Mutating an antibody against an acyl carrier protein

The surface this antibody covered was mostly helical, with acidic and hydrophobic side chains lying beside a short loop that offered exposed backbone and an arginine. It belonged to an acyl carrier protein from Alphaproteobacteria, and the binder was an Fv made of VH and VL domains.

Target sequence: MAIADVNDILFKLSGIAAEHFGVAGLQLRESTTAADVPGWDSIAHIQLMLRVEEEFGIRFKTVEIGGVQNVGELARRVMDHLRQ

Starting design: VH: QVQLVQSGAEVKKPGSSVKVSCKASGGTSGILMMSWVRQAPGQGLEWMGWIRAFVGNTNYAQKFQGRVIITADESSNTAYMELNSLKSEDTAVYYCAKPPFSSPDYGNFGGTRSKHIWGQGTMVTVSS VL: DIVLTQTPLSLPVSLGDQASISCRSSQSLVDDDGNTYLHWYLQKPGQSPKLLIYKVSNLISGVPDRFSGSGSGTDFTLKISRVEAEDLGVYFCSQSTKSPILTFGAGTKLELK

Modelled complex:
Amino acid sequence: MAIADVNDILFKLSGIAAEHFGVAGLQLRESTTAADVPGWDSIAHIQLMLRVEEEFGIRFKTVEIGGVQNVGELARRVMDHLRQ
Amino acid sequence: QVQLVQSGAEVKKPGSSVKVSCKASGGTSGILMMSWVRQAPGQGLEWMGWIRAFVGNTNYAQKFQGRVIITADESSNTAYMELNSLKSEDTAVYYCAKPPFSSPDYGNFGGTRSKHIWGQGTMVTVSS
Amino acid sequence: DIVLTQTPLSLPVSLGDQASISCRSSQSLVDDDGNTYLHWYLQKPGQSPKLLIYKVSNLISGVPDRFSGSGSGTDFTLKISRVEAEDLGVYFCSQSTKSPILTFGAGTKLELK
């Protein structure tokens, strides 16, 4: 079953990340990287990935947790797992 | 801070259907995943199925296949569980829940909290 | 189908006692990601189940450290070092290894002697 589009996932990810990083009104774009968001260090990244897993009901492979270049890549990984 | 609030108790006759609602409110920005679990009087917990509301796919326990329909309305943050062809053995408390799928506790990162919650339960009694 | 067997089914205690509850699985609860998806709940009379421990040994925030979980593969234990009145109720183990499919143990009732 197809999901709506990447923008719908970005919207949900933005809400999750805003809560996670304590950044009110955070809007993630495909080009957004960890450097663009205050507090997004290695530890915060691992915990964010765990939060995304729990919220969407998916389980990332270990290599996917550390290998995300930007939010666009994260959103595509989420889409791929939701289609399984 | 996140709460799951379920519809009220129901009394049903054998052969009929019941539809229980579960509304998420509080700090969550929508229902992404929801499980349904039931508990017969004096008995243990029995998983019925789940929905990923964002994409609409479901998975049902084999025991309930063909009798259970789990749906969600993302706009109202409400999940539903419908159980058809009711029998007296379906008398139970029905729960919606966000049980641990992977890691339900994110530490104190960015603030607080665990995202593991259960609704208050809905008693469904099936009798003649 | 993964079957969880809890022992004992009833555990009478005095306040201050140490308590130990066992959960045995018919299959390994280790998933392909290396994690072990065994969890513990407490259900008090008239209430919904409440998660205490996830993935064997991780205490949910706010759960007192007198609770601990241990085990591996197929054999798991929940321990309470000093039972308090608020700990009374029914304890369930649960697994989510073939997620999202869940199964539960039959429960262990922790009750006063």

All structures, gains, losses and ties here were computed rather than measured. Numbering runs sequentially along each chain. Binder residues are labelled VH or VL, and unlabelled residues are the target's.

At the start, VH Phe54 lay against Ile9, Phe56 and Leu82, and VH Arg52 hydrogen-bonded to the backbone of Gly57. The third VH binding loop covered Glu53 and Glu54, while VL residues gathered around Arg59. Each mutant was built on and compared with the reference, the best design up to that point.

With VH T112S and VL Y37K, the binder was predicted to rank below the reference. VH Thr112 had only grazed Arg51, while VL Tyr37 had rested against Arg59. The mutant could not be placed reliably. A lysine may have repelled Arg59, though its effect could not be separated from that of the other mutation.

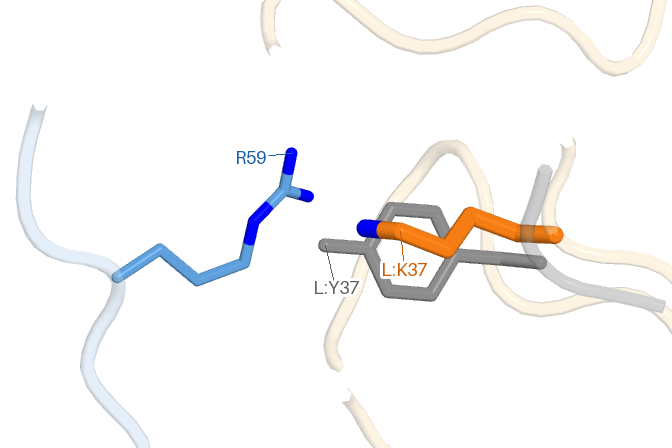
VL Y37K beside Arg59, with the old side chain gray, the new one orange and the target blue. These views use one predicted model apiece and draw its polar contacts as dashes; the text counts only contacts that most of the models share.

Predicted binding worsened with VH Y106T and VL S99T. VH Tyr106 had lain against Arg51 and Glu54, and VL Ser99 had brushed Arg59. No dependable pose emerged, but a short threonine plausibly could not cover the same stretch of helix as the ring.

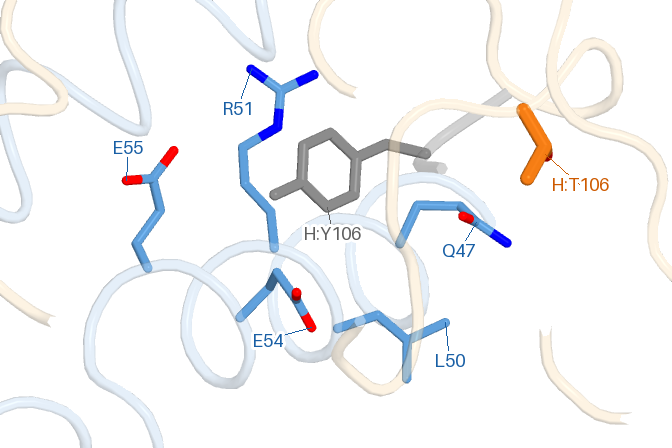
VH Y106T, laid onto the earlier pose, with Gln47, Leu50, Arg51 and Glu54.

With VH F109Y and VL Y37Q, the modelled complex seemed more loosely bound. VH Phe109 had touched His20, Ile43, Ala44 and Gln47, whereas the tyrosine met Ile43 and Ile46. VL Gln37 stayed against Arg59. The pose shifted, and the loss of hydrogen bonds to Glu53, Glu54 and Arg59 may have outweighed new packing elsewhere.

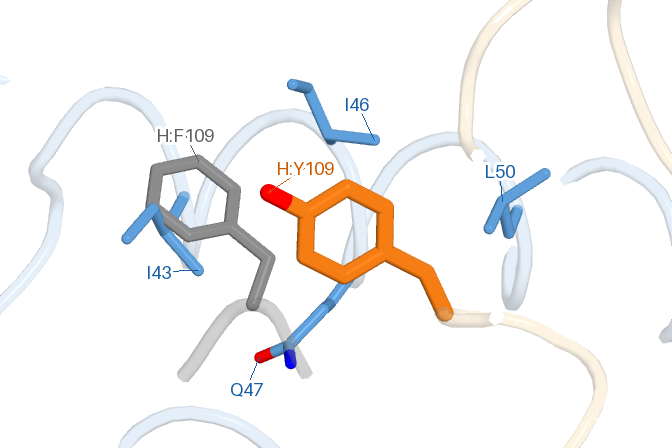
VH F109Y with Ile43, Ile46, Gln47 and Leu50, the old binder laid onto the new pose.

Carrying VH R52L and VH S103K, the binder was predicted to bind far worse than the reference. Leucine could not reproduce the hydrogen bond from VH Arg52 to Gly57, and lysine added bulk where VH Ser103 had fitted against Leu50. Either could have been responsible, and there was no trustworthy pose to inspect.

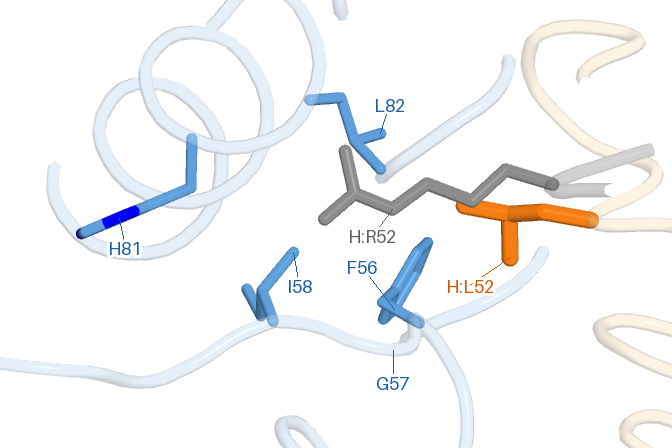
VH R52L near Phe56, Gly57, Ile58 and Leu82.

The predicted affinity with VH S29Y and VH V55L exceeded that of the reference. VH Ser29 had hardly reached Lys12, but the tyrosine spread over Gly15, Ile16 and Glu19 and hydrogen-bonded to Glu55. VH Leu55 kept the valine's contact with Leu82 and added Met79 and Arg83. Both larger side chains probably buried more surface, and this mutant became the reference.

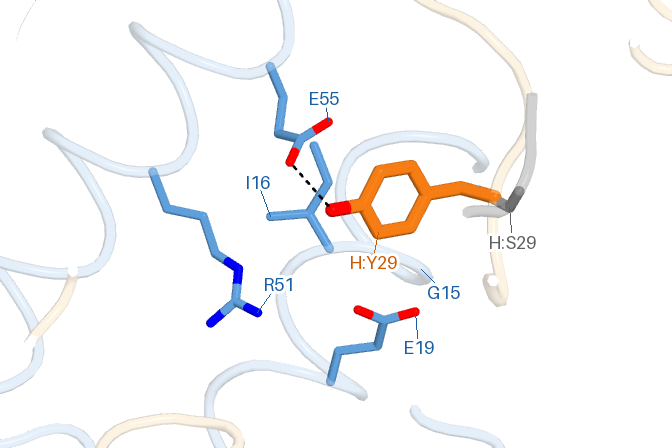
VH S29Y with Gly15, Ile16, Glu19 and Glu55.

With VH G110E and VL D31Q, the binder fell below the reference in the predictions. VH Gly110 had shared a backbone hydrogen bond with His20, while the glutamate found no lasting partner. VL Asp31 had formed a salt bridge with Arg59, which neutral glutamine only skimmed. Either lost interaction could explain the drop.

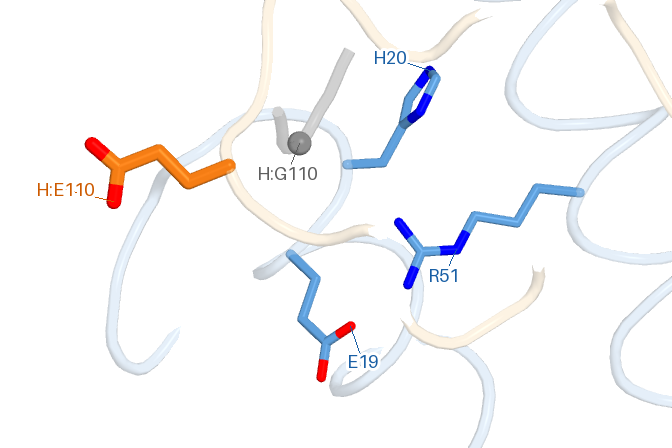
VH G110E with Glu19, His20 and Arg51.

Computed binding weakened with VH Y106K and VH F109V. The tyrosine had covered Leu50, Arg51 and Glu54, and the phenylalanine the patch around Ile43. Neither replacement held steady contact, suggesting that removing both rings left this loop with too little grip.

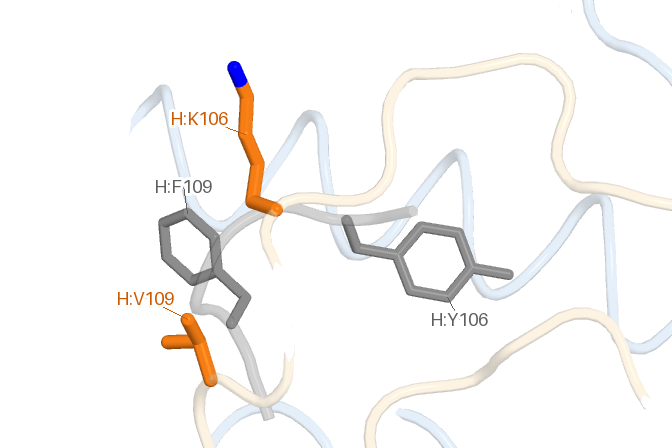
VH F109V and VH Y106K, the old binder laid onto the new pose, with no target residue near enough to draw.

With VH G30A and VH L32I, the modelled complex seemed far more loosely bound. Neither glycine nor alanine at VH position 30 engaged the target steadily. Isoleucine kept the leucine's contacts with Glu55 and Phe56 but lost Lys12, and packing against Met79 was lost elsewhere. These changes hardly explained so large a drop, though the loop may have needed glycine's flexibility.

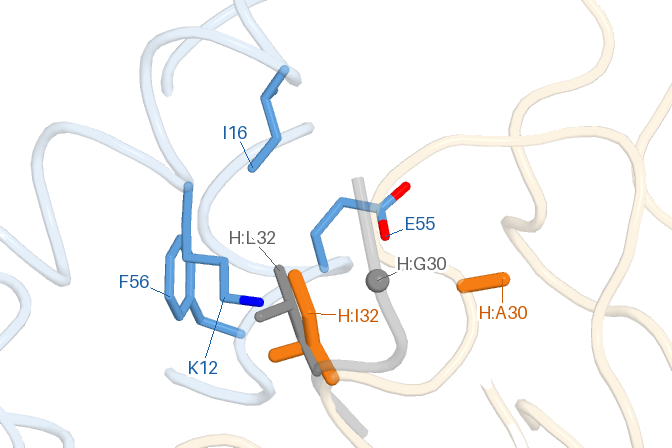
VH L32I and VH G30A with Lys12, Ile16, Glu55 and Phe56.

Carrying VH Y29S and VH L55D, the binder was expected to bind much worse than the reference. It gave up the tyrosine that had reached Ile16 and Glu55, and put a charge where leucine had met Met79 and Leu82. Only the aspartate distinguished it from the starting design, yet it had no convincing pose, suggesting that this hydrophobic patch tolerated an acid poorly.

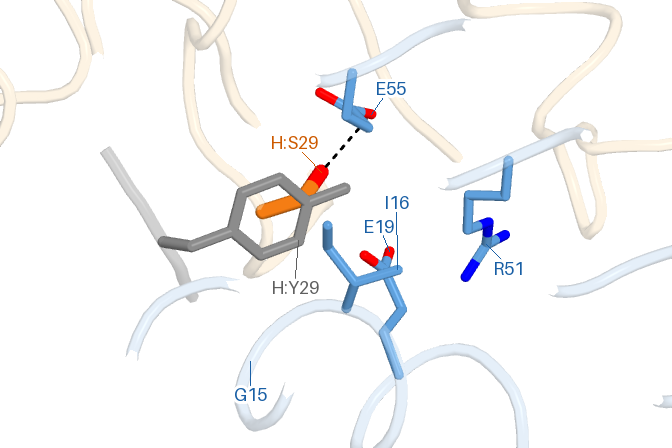
VH Y29S with Gly15, Ile16, Glu19 and Glu55.

The computed affinity with VH F101S and VL Y37H surpassed that of the reference. VH Phe101 had lain along Gly57, Ile58 and Arg59, whereas the serine sat against Glu54 and hydrogen-bonded to it. VL His37 kept a ring against Arg59. VH Met33 gained contact with Phe56, although some packing against Glu19 and Met79 disappeared. The smaller residues may have let the interface settle differently, and both were carried forward.

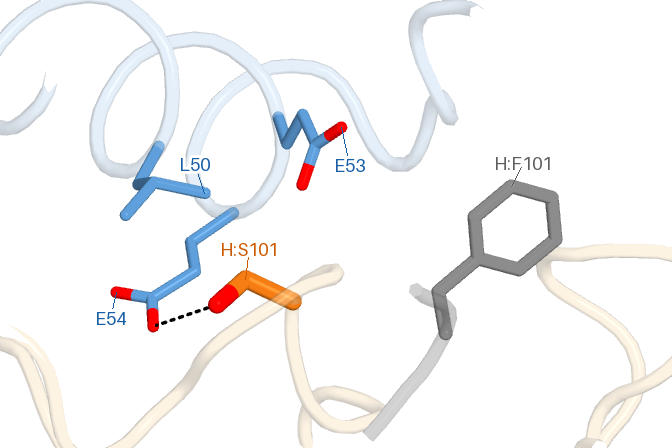
VH F101S with Leu50, Glu53 and Glu54, the old binder laid onto the new pose.

With VH R52L and VH F54I, the binder was predicted to rank far below the new reference. The arginine had bonded to the backbones of Gly57 and Leu82, and the phenylalanine had nestled against Asp8, Ile9 and Leu82. The mutant lacked a reliable pose, perhaps because it lost a hydrogen-bond donor and a broad ring together.

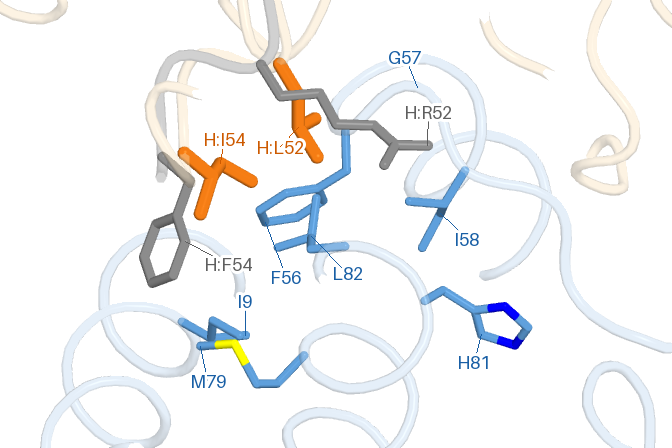
VH F54I and VH R52L, laid onto the earlier pose, with Ile9, Phe56, Gly57 and Leu82.

Predicted binding held about level with VH Y106R and VL S99T. VH Tyr106 had by then settled against Ile46, Gln47 and Leu50, and arginine only grazed the latter two. VL Thr99 kept the serine's contact with Arg59 and added Ile58. A loss and a gain may have cancelled, and the reference stayed unchanged.

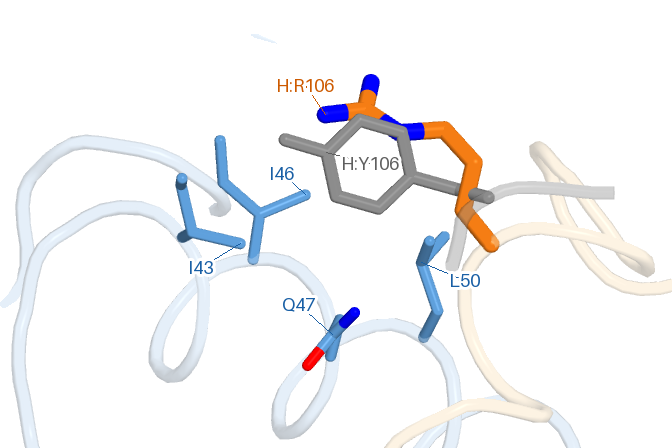
VH Y106R with Ile43, Ile46, Gln47 and Leu50.

With VH Y29S and VH S102N, the computed complex looked much more loosely bound. Serine at VH position 29 retained Ile16 but lost Gly15. VH Ser102 had held Glu53 through backbone and side-chain hydrogen bonds, while asparagine leaned on Arg59 instead. The bond from VH Ser101 to Glu54 also vanished, so the hold on the acidic helix probably suffered.

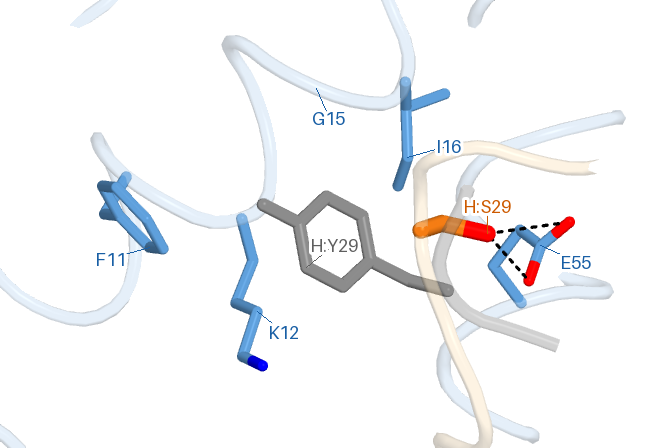
VH Y29S with Lys12, Gly15, Ile16 and Glu55.

Carrying VH R52K and VH F109W, the binder bound far worse than the reference in the predictions. Tryptophan touched Gln47 as phenylalanine had, but lysine lost the arginine's hydrogen bonds to Gly57 and Leu82. This suggested that positive charge alone could not replace arginine's broad guanidinium group, although the tryptophan may also have contributed.

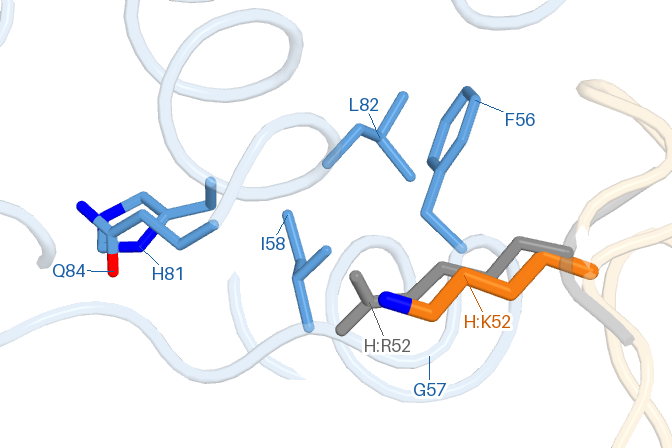
VH R52K with Phe56, Gly57, His81 and Leu82.

The expected affinity with VH L32M and VH R113N trailed that of the reference. Methionine kept the leucine's contacts and added Ile16. VH Arg113 had pressed against the like-charged Arg51, while asparagine made no steady contact. Removing that repulsion might have been expected to help, but the arginine's packing, or its attraction to nearby acids, may have mattered more.

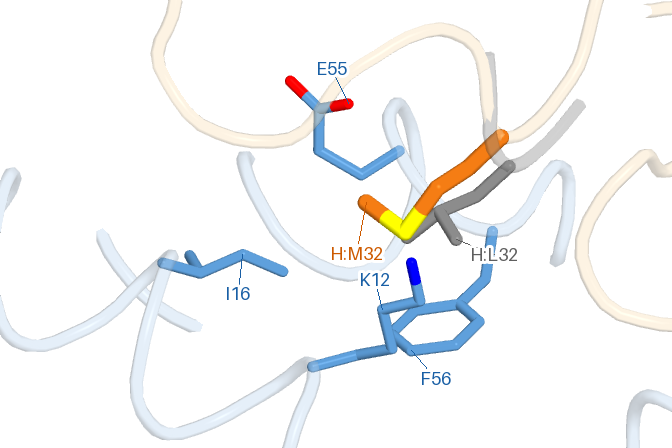
VH L32M with Lys12, Ile16, Glu55 and Phe56.

With VH G27R and VH F109Q, the binder was predicted to rank above the reference. VH Gly27 had scarcely reached Glu19, whereas arginine formed a salt bridge with Glu55. VH Gln109 let go of Gln47, which gained a hydrogen bond with the backbone of VH Tyr106, and VH Ser101 lost its bond to Glu54. The new charge pair plausibly outweighed the losses, and both mutations entered the reference.

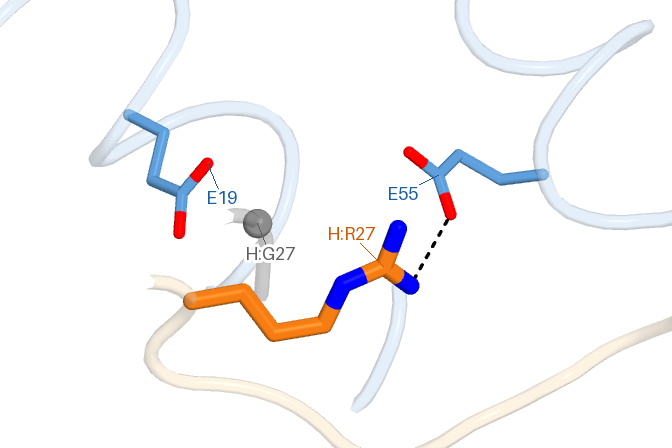
VH G27R with Glu19 and Glu55.

Modelled binding worsened sharply with VH R52F and VL N35Y. VL Asn35 had only brushed Thr62, while VH Arg52 had still been bonded to Gly57, a role that a phenyl ring could not fill. That loss was the likelier cause, but no credible pose was available to check.

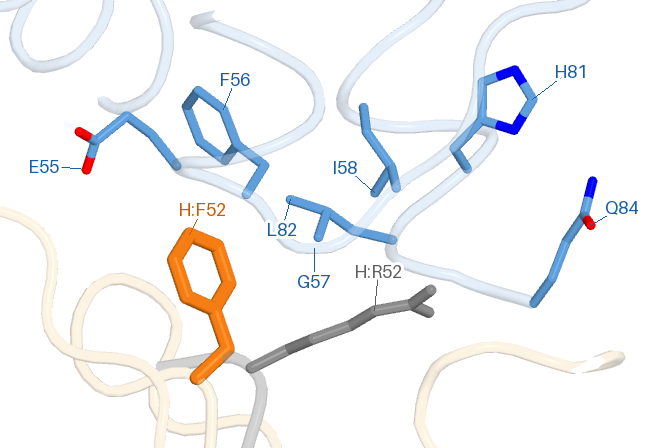
VH R52F with Glu55, Phe56, Gly57 and Leu82.

The best design combined VH G27R, S29Y, V55L, F101S and F109Q with VL Y37H. It was predicted to bind far better than the starting design, with moderate confidence in its modelled interface.

Final design: VH: QVQLVQSGAEVKKPGSSVKVSCKASGRTYGILMMSWVRQAPGQGLEWMGWIRAFLGNTNYAQKFQGRVIITADESSNTAYMELNSLKSEDTAVYYCAKPPSSSPDYGNQGGTRSKHIWGQGTMVTVSS VL: DIVLTQTPLSLPVSLGDQASISCRSSQSLVDDDGNTHLHWYLQKPGQSPKLLIYKVSNLISGVPDRFSGSGSGTDFTLKISRVEAEDLGVYFCSQSTKSPILTFGAGTKLELK

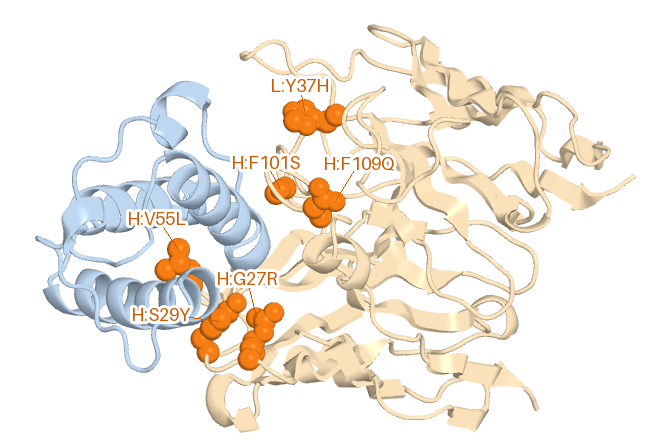
The final complex, with the target pale blue, the binder pale orange and side chains that differ from the start as orange spheres.

Because the mutations came in pairs, the lessons about single positions remained inferences. The predictions favored arginine at VH position 52 to bond with the backbone of Gly57, and every mutant that replaced it fared far worse. Beside it, they favored hydrophobic side chains, VH Phe54 and VH Leu55, around Leu82. VH Tyr29 covered Gly15 and Ile16, with VH Leu32 against Phe56.

Along the acidic stretch from Glu53 to Glu55, the predictions favored small polar residues, VH Ser101 and VH Ser102, together with positive charge. In the final model, VH Arg27 paired with Glu55, and VH Arg113 with Glu54 and Glu55. Arg59 was best served by a ring at VL position 37 and nearby backbone hydrogen bonds, whereas VH position 109 did not need to stay aromatic. The changes to avoid, on these predictions, were replacing VH Arg52 even with lysine, shrinking VH Tyr29, altering VH Gly30 and VH Leu32 together, and placing an acid against Leu82 or a lysine beside Arg59.